How can a small helical protein grip a surface that mixes charged side chains, histidines and exposed nonpolar groups? Polar groups need partners to replace the water they lose, while nonpolar ones need a close fit. The target here is an archaeal HEPN domain-containing protein, and the binder is a 91-residue miniprotein. All structures and outcomes below come from computation, and none has been checked by experiment.

Target sequence: MNIEQCLEQGLLVKAKAELEKAKSSIEMARHKLELAEAEFDHGLFESAVISSYASMFHSARALLFKDGFKERSHFAVYVYVNEEYSARLERKYLNEFNSLRLQRHELMYGLERNAEVQESSADTTIKMAKGFLEAVKKMLQENNSKRKKTI

Starting binder: VPPSSKAIILRLIFEFLKLLYKLVKNGDFKEALIVLAKIRQLMQQMFEEDENEDGSGGGSSAFSSAEMDNILDQIENEADDIEIEILAAQQ

In silico complex, binder last:
């Protein structure tokens, strides 16, 4: 599924660009990352992965708000950034974002069986969420600088 | 054949989402948070019914695994939007 199909199905909606919402989304991403780190430090590795995904989601959603879109699904956020930002975001971040989007349903709603989140996996996921947040913040800062210089 | 437990639960989730939007618009935030918690409980129950439906661990639900993920993604997005709106209104 692509951006056009998401728009046709109502999973994405065109809206006015809202830079203040983009900033608020970045702050939410930072808070979720801090939560993930605290959960990790207390041995709550499943929760840390869920919170790390939430950080990545809010980081990605900031780009939608900047570009004048409103999503109606977590899937639509992935579709948008994967199509529009694949040249500017490292593939490893986009792949991790989509993988965690699916994995989190098992972590949040699934029955615990023989699958536990390992400490090393949670640590790696937190580092990926940090890198993703910083990459998105950098893009937002560069865009603001260009707008000011154009005036 | 009666509708599956998952179909019944999904319908309840959508009715509670309608109620949640009304409560938020009215400023009834304590009640809205209670309804939001109920929606999340129903999502947990819906996921558990999918895993237990035939006892084989296979997907024998009314929804494929991909369809279930897409439904959860949409419901979770609505819940996240409402939670952010509640938090913003409370400052």
């Amino acid at each position: 599924m692509n951006i056009e199909q998401c728009l046709e199905q109502g999973l994405l909606v065109k809206a006015k660009a809202e830079l203040e919402k983009a900033k608020s989304s970045i702050e939410m991403a930072r808070h979720k990352l801090e939560l993930a780190e605290a959960e990790f430090d207390h041995g709550l590795f499943e929760s840390a992965v869920i919170s790390s995904y939430a950080s990545m989601f809010h980081s990605a959603r900031a780009l939608l708000f900047k570009d004048g879109f409103k999503e109606r699904s977590h899937f639509a956020v992935y579709v948008y950034v994967n199509e529009e930002y694949s040249a500017r975001l490292e593939r490893k971040y986009l792949n991790e974002f989509n993988s965690l989007r699916l994995q989190r349903h098992e972590l949040m709603y699934g029955l615990e069986r023989n699958a536990e989140v390992q400490e090393s996996s949670a640590d790696t996921t937190i580092k990926m969420a940090k890198g993703f947040l910083e990459a998105v913040k950098k893009m937002l800062q560069e865009n603001n600088s260009k707008r000011k210089k154009t005036i | 054949v009666p509708p599956s437990s998952k179909a019944i639960i999904l319908r309840l989730i959508f009715e509670f989402l309608k109620l949640l939007y009304k409560l938020v618009k009215n400023g009834d935030f304590k009640e809205a948070l209670i309804v939001l918690a109920k929606i999340r409980q129903l999502m947990q129950q819906m996921f558990e019914e999918d895993e237990n439906e035939d006892g084989s661990g296979g997907g024998s639900s009314a929804f494929s695994s991909a369809e279930m993920d897409n439904i959860l993604d949409q419901i979770e997005n609505e819940a996240d939007d409402i939670e952010i709106e509640i938090l913003a209104a409370q400052q």

Mutations are always in the binder. Each design is made from, and compared with, the working design, meaning the best so far.

## Design 1: acids on helix 3

What do Glu76Asp, Asp80Thr and Asp81Ser do? They are predicted to be deleterious and are dropped. Originally, Glu76 pairs with target Arg104, Asp80 hydrogen-bonds to target His74, and Asp81 pairs with target Arg61 and Lys70. The variant cannot be placed reliably, but shortening one acid and removing the others plausibly weakens this network.

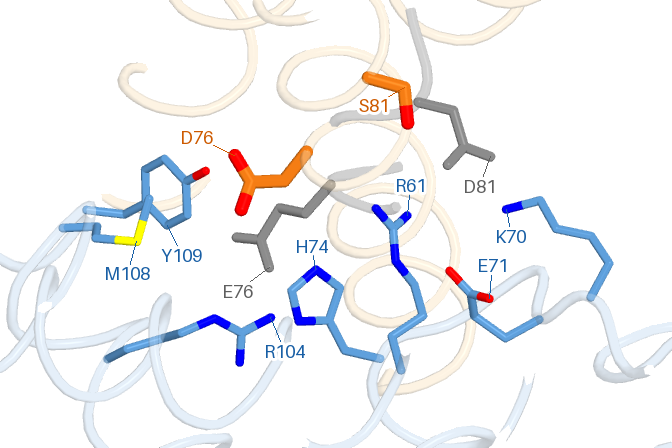
Glu76Asp and Asp81Ser, overlaid on the earlier pose near target Arg61, Lys70 and Arg104, with old side chains gray, new ones orange and target residues blue. Dashes in these pictures mark polar contacts in a single prediction; a bond that most other predictions lack is treated as absent in the text.

## Design 2: two methionines and an acid

How do Gln44Met, Phe47Met and Gln74Asp fare? They come out behind in the prediction and are discarded. On helix 2, Gln44 hydrogen-bonds to the backbone of target Tyr109 and Phe47 rests against that residue; on helix 3, Gln74 meets target Leu11. Methionine lacks both amide and ring, though without a trustworthy pose the cause remains uncertain.

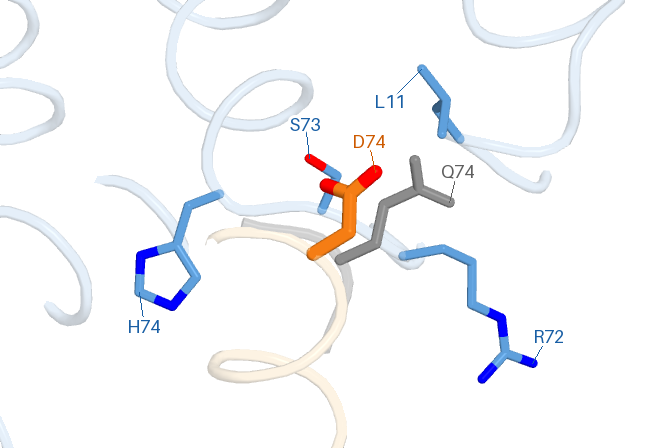
Gln74Asp, overlaid on the earlier pose near target Leu11 and Ser73.

## Design 3: along helix 3

What follows from Asn77Ser, Leu87Phe and Ala88Glu? Computed binding goes up sharply, making this the working design. Where Asn77 simply lies against target Glu71, Ser77 hydrogen-bonds to its backbone and side chain. Positions 87 and 88, previously unengaged, now reach a target helix: Phe87 covers Glu27, Met28 and His31, and Glu88 hydrogen-bonds to Ser24. Binder Ile84 joins this patch too, so a longer interface probably contributes.

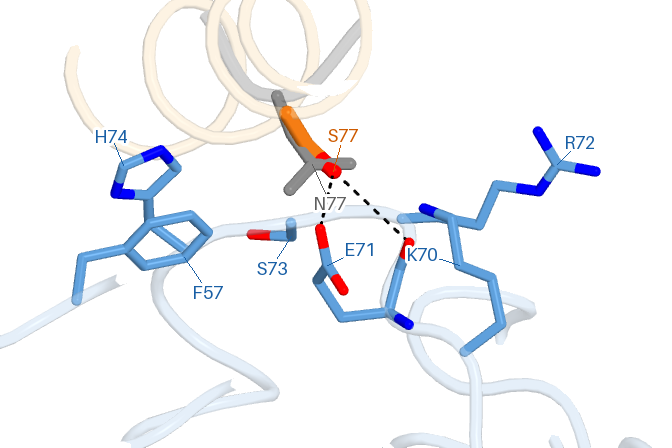
Asn77Ser beside target Glu71, Arg72 and Ser73.

## Design 4: polar swaps and an isomer

Do Asp69Asn, Asn70Glu and Ile84Leu, on helix 3, matter? They are expected to enhance affinity and are carried forward. Asn69 preserves the hydrogen bond to target His105, and Glu70 adds one to target Ser73. Leu84, branching farther from the backbone than isoleucine, reaches target Phe65 as well as Ser24 and Met28. Binder Glu88 also gains a salt bridge to target Lys21.

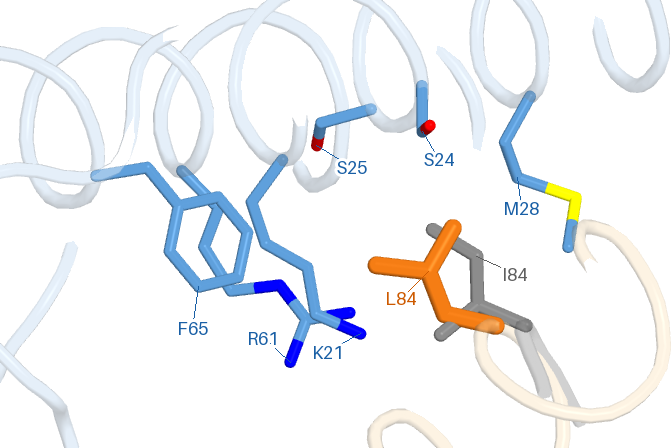
Ile84Leu among target Ser24, Met28 and Phe65.

## Design 5: one larger, one smaller

What about Glu70Phe with Leu84Ala? The pair comes out behind in the prediction and is not kept. Phe70 trades the hydrogen bond to target Ser73 for contact with target Leu11. Ala84 only grazes the patch that leucine fills, probably leaving a gap, and binder Ser77 loses its bonds to target Glu71.

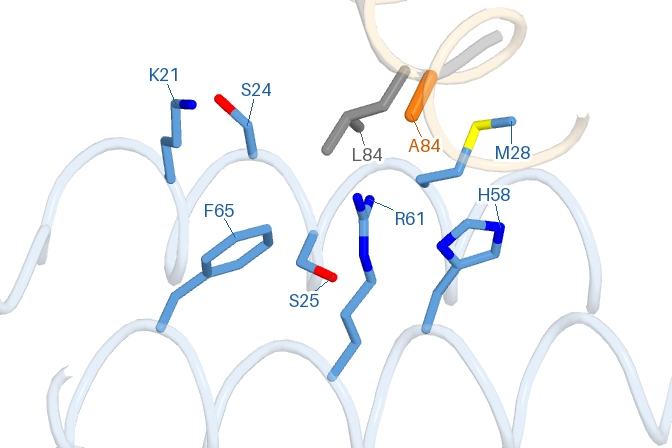
Leu84Ala near target Ser24, Met28 and Phe65.

## Design 6: aromatic rings

How does helix 3 take Leu72Tyr, Asp73Tyr and Asp81Trp? Computed binding drops steeply, so the working design stands. Tyr73 still touches the target but gives up aspartate's salt bridges to Arg101 and Arg104, and Trp81 forfeits those to target Arg61 and Lys70. Tyr72 loses leucine's contact with target Tyr109. The rings' new contacts apparently cannot make up for the lost charge pairing.

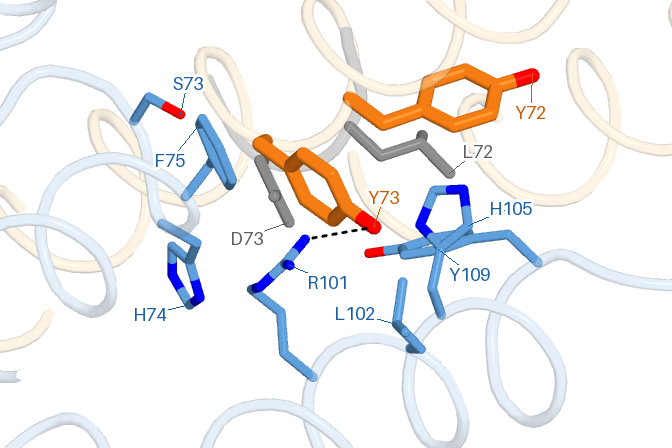
Asp73Tyr and Leu72Tyr near target Arg101, His105 and Tyr109.

## Design 7: shifting charges

What is the effect of Glu48Ala, Asn52Lys and Asn69Asp? The set is predicted to be neutral and is not adopted. On helix 2, Glu48 only brushes target Tyr109, and neither Ala48 nor position 52 makes lasting contact. Asp69 meets target Leu102 and His105 just as asparagine does, suggesting that either suits this position.

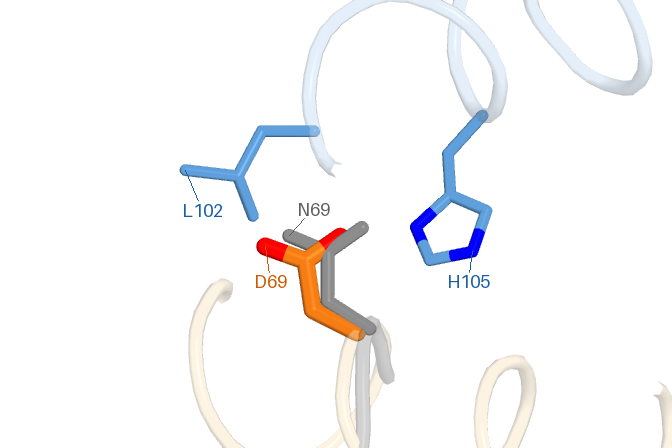
Asn69Asp beside target Leu102 and His105.

## Design 8: across two helices

Where do Glu51His, Gln74Lys and Glu83Ala lead? They are expected to reduce affinity greatly and are rejected. Beforehand, Glu51 skims the target loop around Leu111, Gln74 lies against target Leu11 and Ser73, and Glu83 pairs with target Lys32. Removing that pair and adding lysine near a basic surface may both hurt, but no dependable pose emerges to show it.

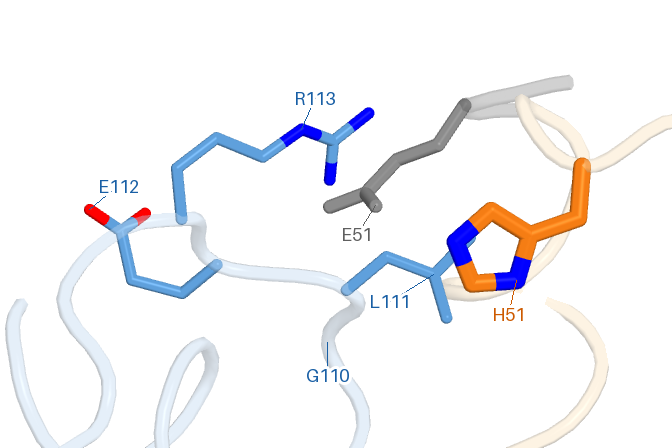
Glu51His, overlaid on the earlier pose near target Gly110, Leu111 and Arg113.

## Design 9: an amide and two rings

How do Ser77Asn, Glu83Phe and Glu85Tyr compare on helix 3? They fall far behind in the prediction and are set aside. Asn77 lacks serine's hydrogen bonds to target Glu71. Phe83 loses the salt bridge to target Lys32 and hardly meets Met28, while Tyr85 finds no stable partner. Polar links seem to be surrendered for little packing in return.

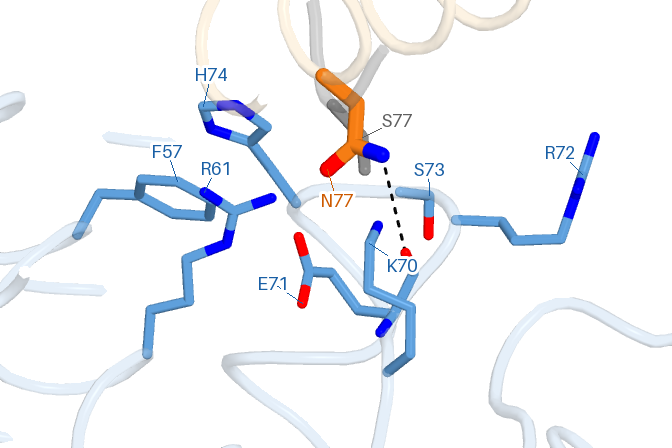
Ser77Asn beside target Glu71 and Arg72.

## Design 10: glutamates on helix 2

What happens with Glu48Gln and Glu51Lys? Computed binding goes up, and this becomes the working design. Both glutamates had only marginal contacts. Gln48 now hydrogen-bonds to the backbone of target Tyr109, probably through the amide donor that glutamate lacks, and Lys51 forms a salt bridge with target Glu106.

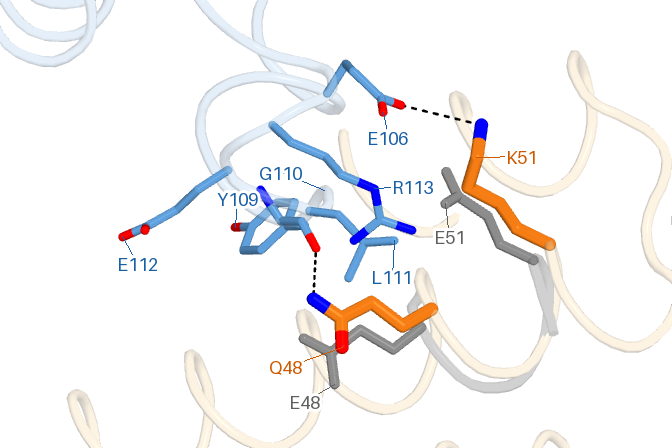
Glu48Gln and Glu51Lys near target Glu106 and Tyr109.

## Design 11: the N-terminal half

What do Ser4Leu, Arg40Pro and Met43Leu bring? They are predicted to be beneficial and pass into the working design. Position 4, in a loop, stays off the target. On helix 2, Pro40 grazes target Tyr109 and Leu43 leans on it, much like their predecessors, so these contacts do not explain the gain. Elsewhere, binder Glu85 picks up a salt bridge to target Lys21.

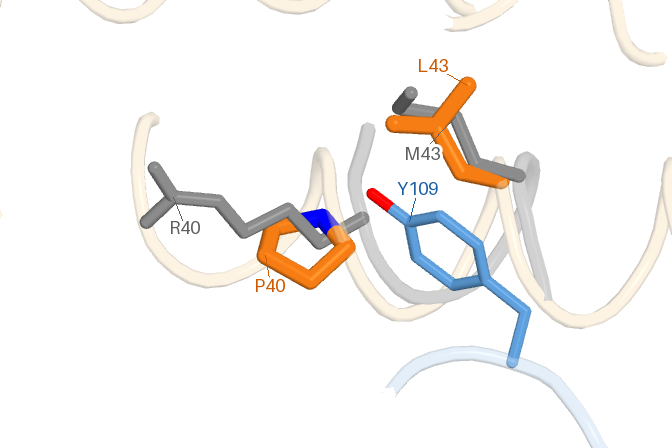
Met43Leu and Arg40Pro beside target Tyr109.

## Design 12: scattered positions

Do Leu12Arg, Glu31Lys and Ser61Ala make a difference? Predicted affinity falls heavily, and they are left out. None of the original residues, on helix 1, helix 2 and a loop respectively, holds the target. Yet the pose shifts: Arg12 brushes target Tyr109, while binder Leu43 and Gln44 lose contact with it. Arginine may disturb how the binder's helices fit together.

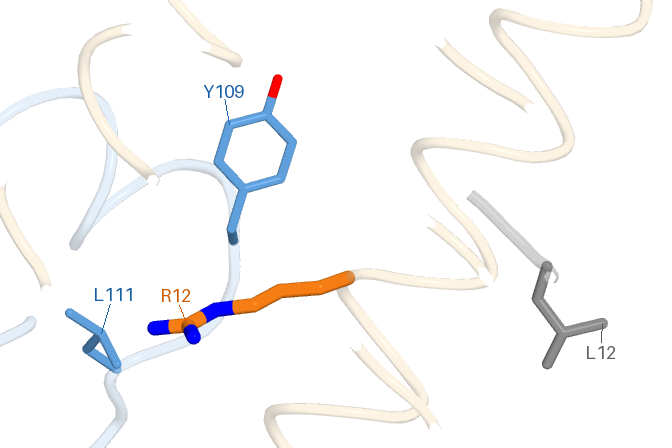
Leu12Arg near target Tyr109 and Leu111, with the old binder overlaid on the new pose.

## Design 13: nonpolar positions

What comes of Pro40Leu, Phe47Val and Leu72Asp? They are predicted to be strongly deleterious and go no further. Unlike phenylalanine, Val47 does not reach target Tyr109, and Leu40 and the other helix 2 residues also lose their hold on it. Asp72 keeps leucine's neighbors, target His105 and Tyr109, but sets a charge against their rings, which is probably costly.

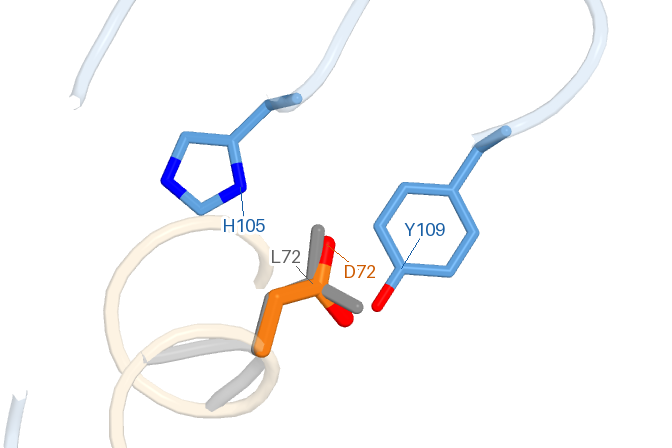
Leu72Asp beside target His105 and Tyr109.

## Design 14: smaller side chains

How do Lys51Leu, Leu72Ala and Glu85Asp perform? Computed binding is essentially unchanged, and so is the working design. Leu51 exchanges the salt bridge to target Glu106 for contact with Leu111. Ala72 retains target His105 but not Tyr109, and Asp85 still pairs with target Lys21. These positions appear to have some latitude, although gains could mask losses.

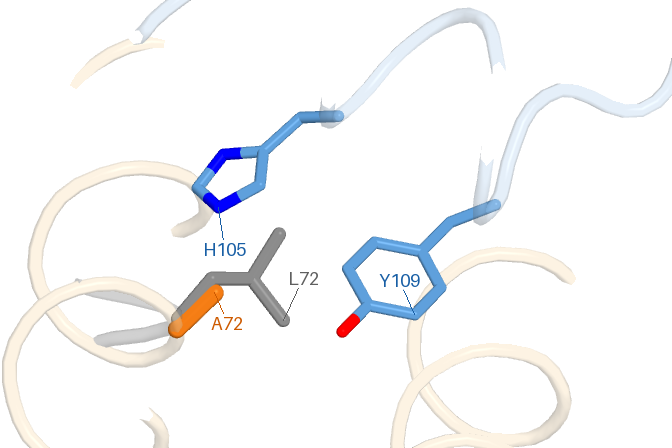
Leu72Ala beside target His105 and Tyr109.

## Design 15: shape and charge

What results from Phe47Ile, Gln74Asn and Glu88Lys? They finish about level in the prediction and are not retained. Ile47 still contacts target Tyr109, and Asn74 swaps contact with target Leu11 for a hydrogen bond to the Arg72 backbone. Lys88 loses the salt bridge to target Lys21, but a new one between binder Glu78 and target Arg72 may compensate.

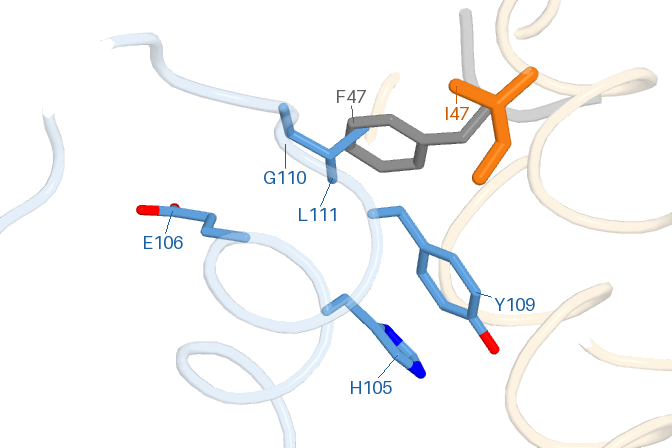
Phe47Ile near target Tyr109 and Leu111.

## Design 16: two amides

What if Gln44Met is combined with Asn69Arg? The pair is expected to reduce affinity and is dropped. Arg69 reaches target Glu106 and the Leu102 backbone but abandons the His105 hydrogen bond that asparagine and aspartate both make. Met44 sits more loosely against target Tyr109 than glutamine, and binder Gln48 loses its bond there. The added salt bridge apparently cannot offset these losses.

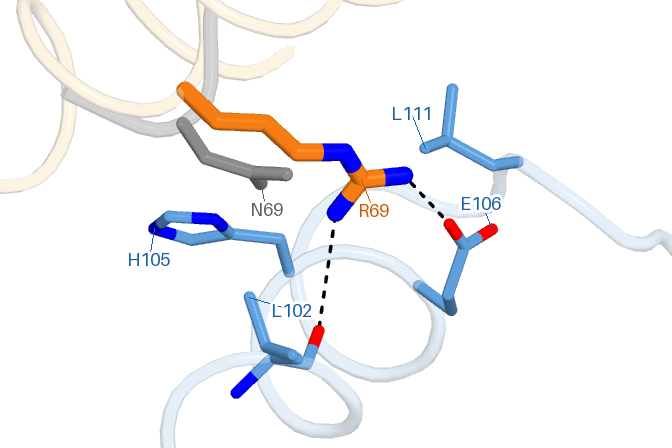
Asn69Arg near target Leu102, His105 and Glu106.

## Design 17: away from the interface

Do Leu33Lys, on helix 2, and Met68Val, on helix 3, register? Computed binding goes down, and neither is kept. These positions make no lasting target contact before or after, yet binder Phe47 and Gln48 lose some of theirs. An indirect effect on helix packing is possible, but the contacts do not establish it.

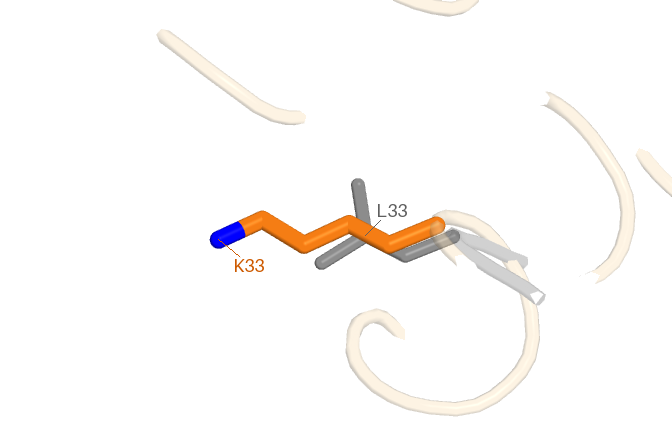
Leu33Lys, with no target residue close enough to be drawn.

## The final design

Design 11 is the best overall, combining the mutations of designs 3, 4, 10 and 11. It comes out far ahead of the start in the prediction, with a confidently modelled interface.

Final binder: VPPLSKAIILRLIFEFLKLLYKLVKNGDFKEALIVLAKIPQLLQQMFQEDKNEDGSGGGSSAFSSAEMNEILDQIESEADDIELEIFEAQQ

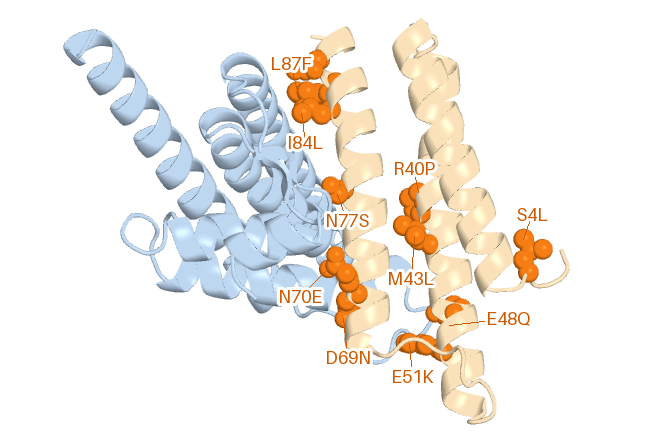
The final complex, with the target pale blue, the binder pale orange and side chains that differ from the start as orange spheres.

## What this target wants

Because mutations always arrive in groups, single-position preferences are inferences. The predictions favor an acidic face on helix 3: Asp73 and Glu76 at target Arg101, Arg104 and His105, Asp80 at target His74, Asp81 at target Arg61 and Lys70, and Glu83 at target Lys32. They also favor a small hydroxyl at binder position 77 for target Glu71, and asparagine or aspartate at 69 for target His105. Farther along, Leu84 and Phe87 supply nonpolar bulk around target Met28.

On helix 2, the predictions favor enclosing target Tyr109 with Leu43, Gln44 and a sizeable hydrophobic residue at 47, supported by an amide at 48 and lysine or leucine at 51. Leucine at 72 completes that patch, although alanine seems tolerable.

They disfavor replacing the paired central acids with aromatic or small neutral residues, shrinking position 84, and putting a charge at 72. Even hydrophobic residues off the interface, such as binder Leu12 and Leu33, look safer left uncharged.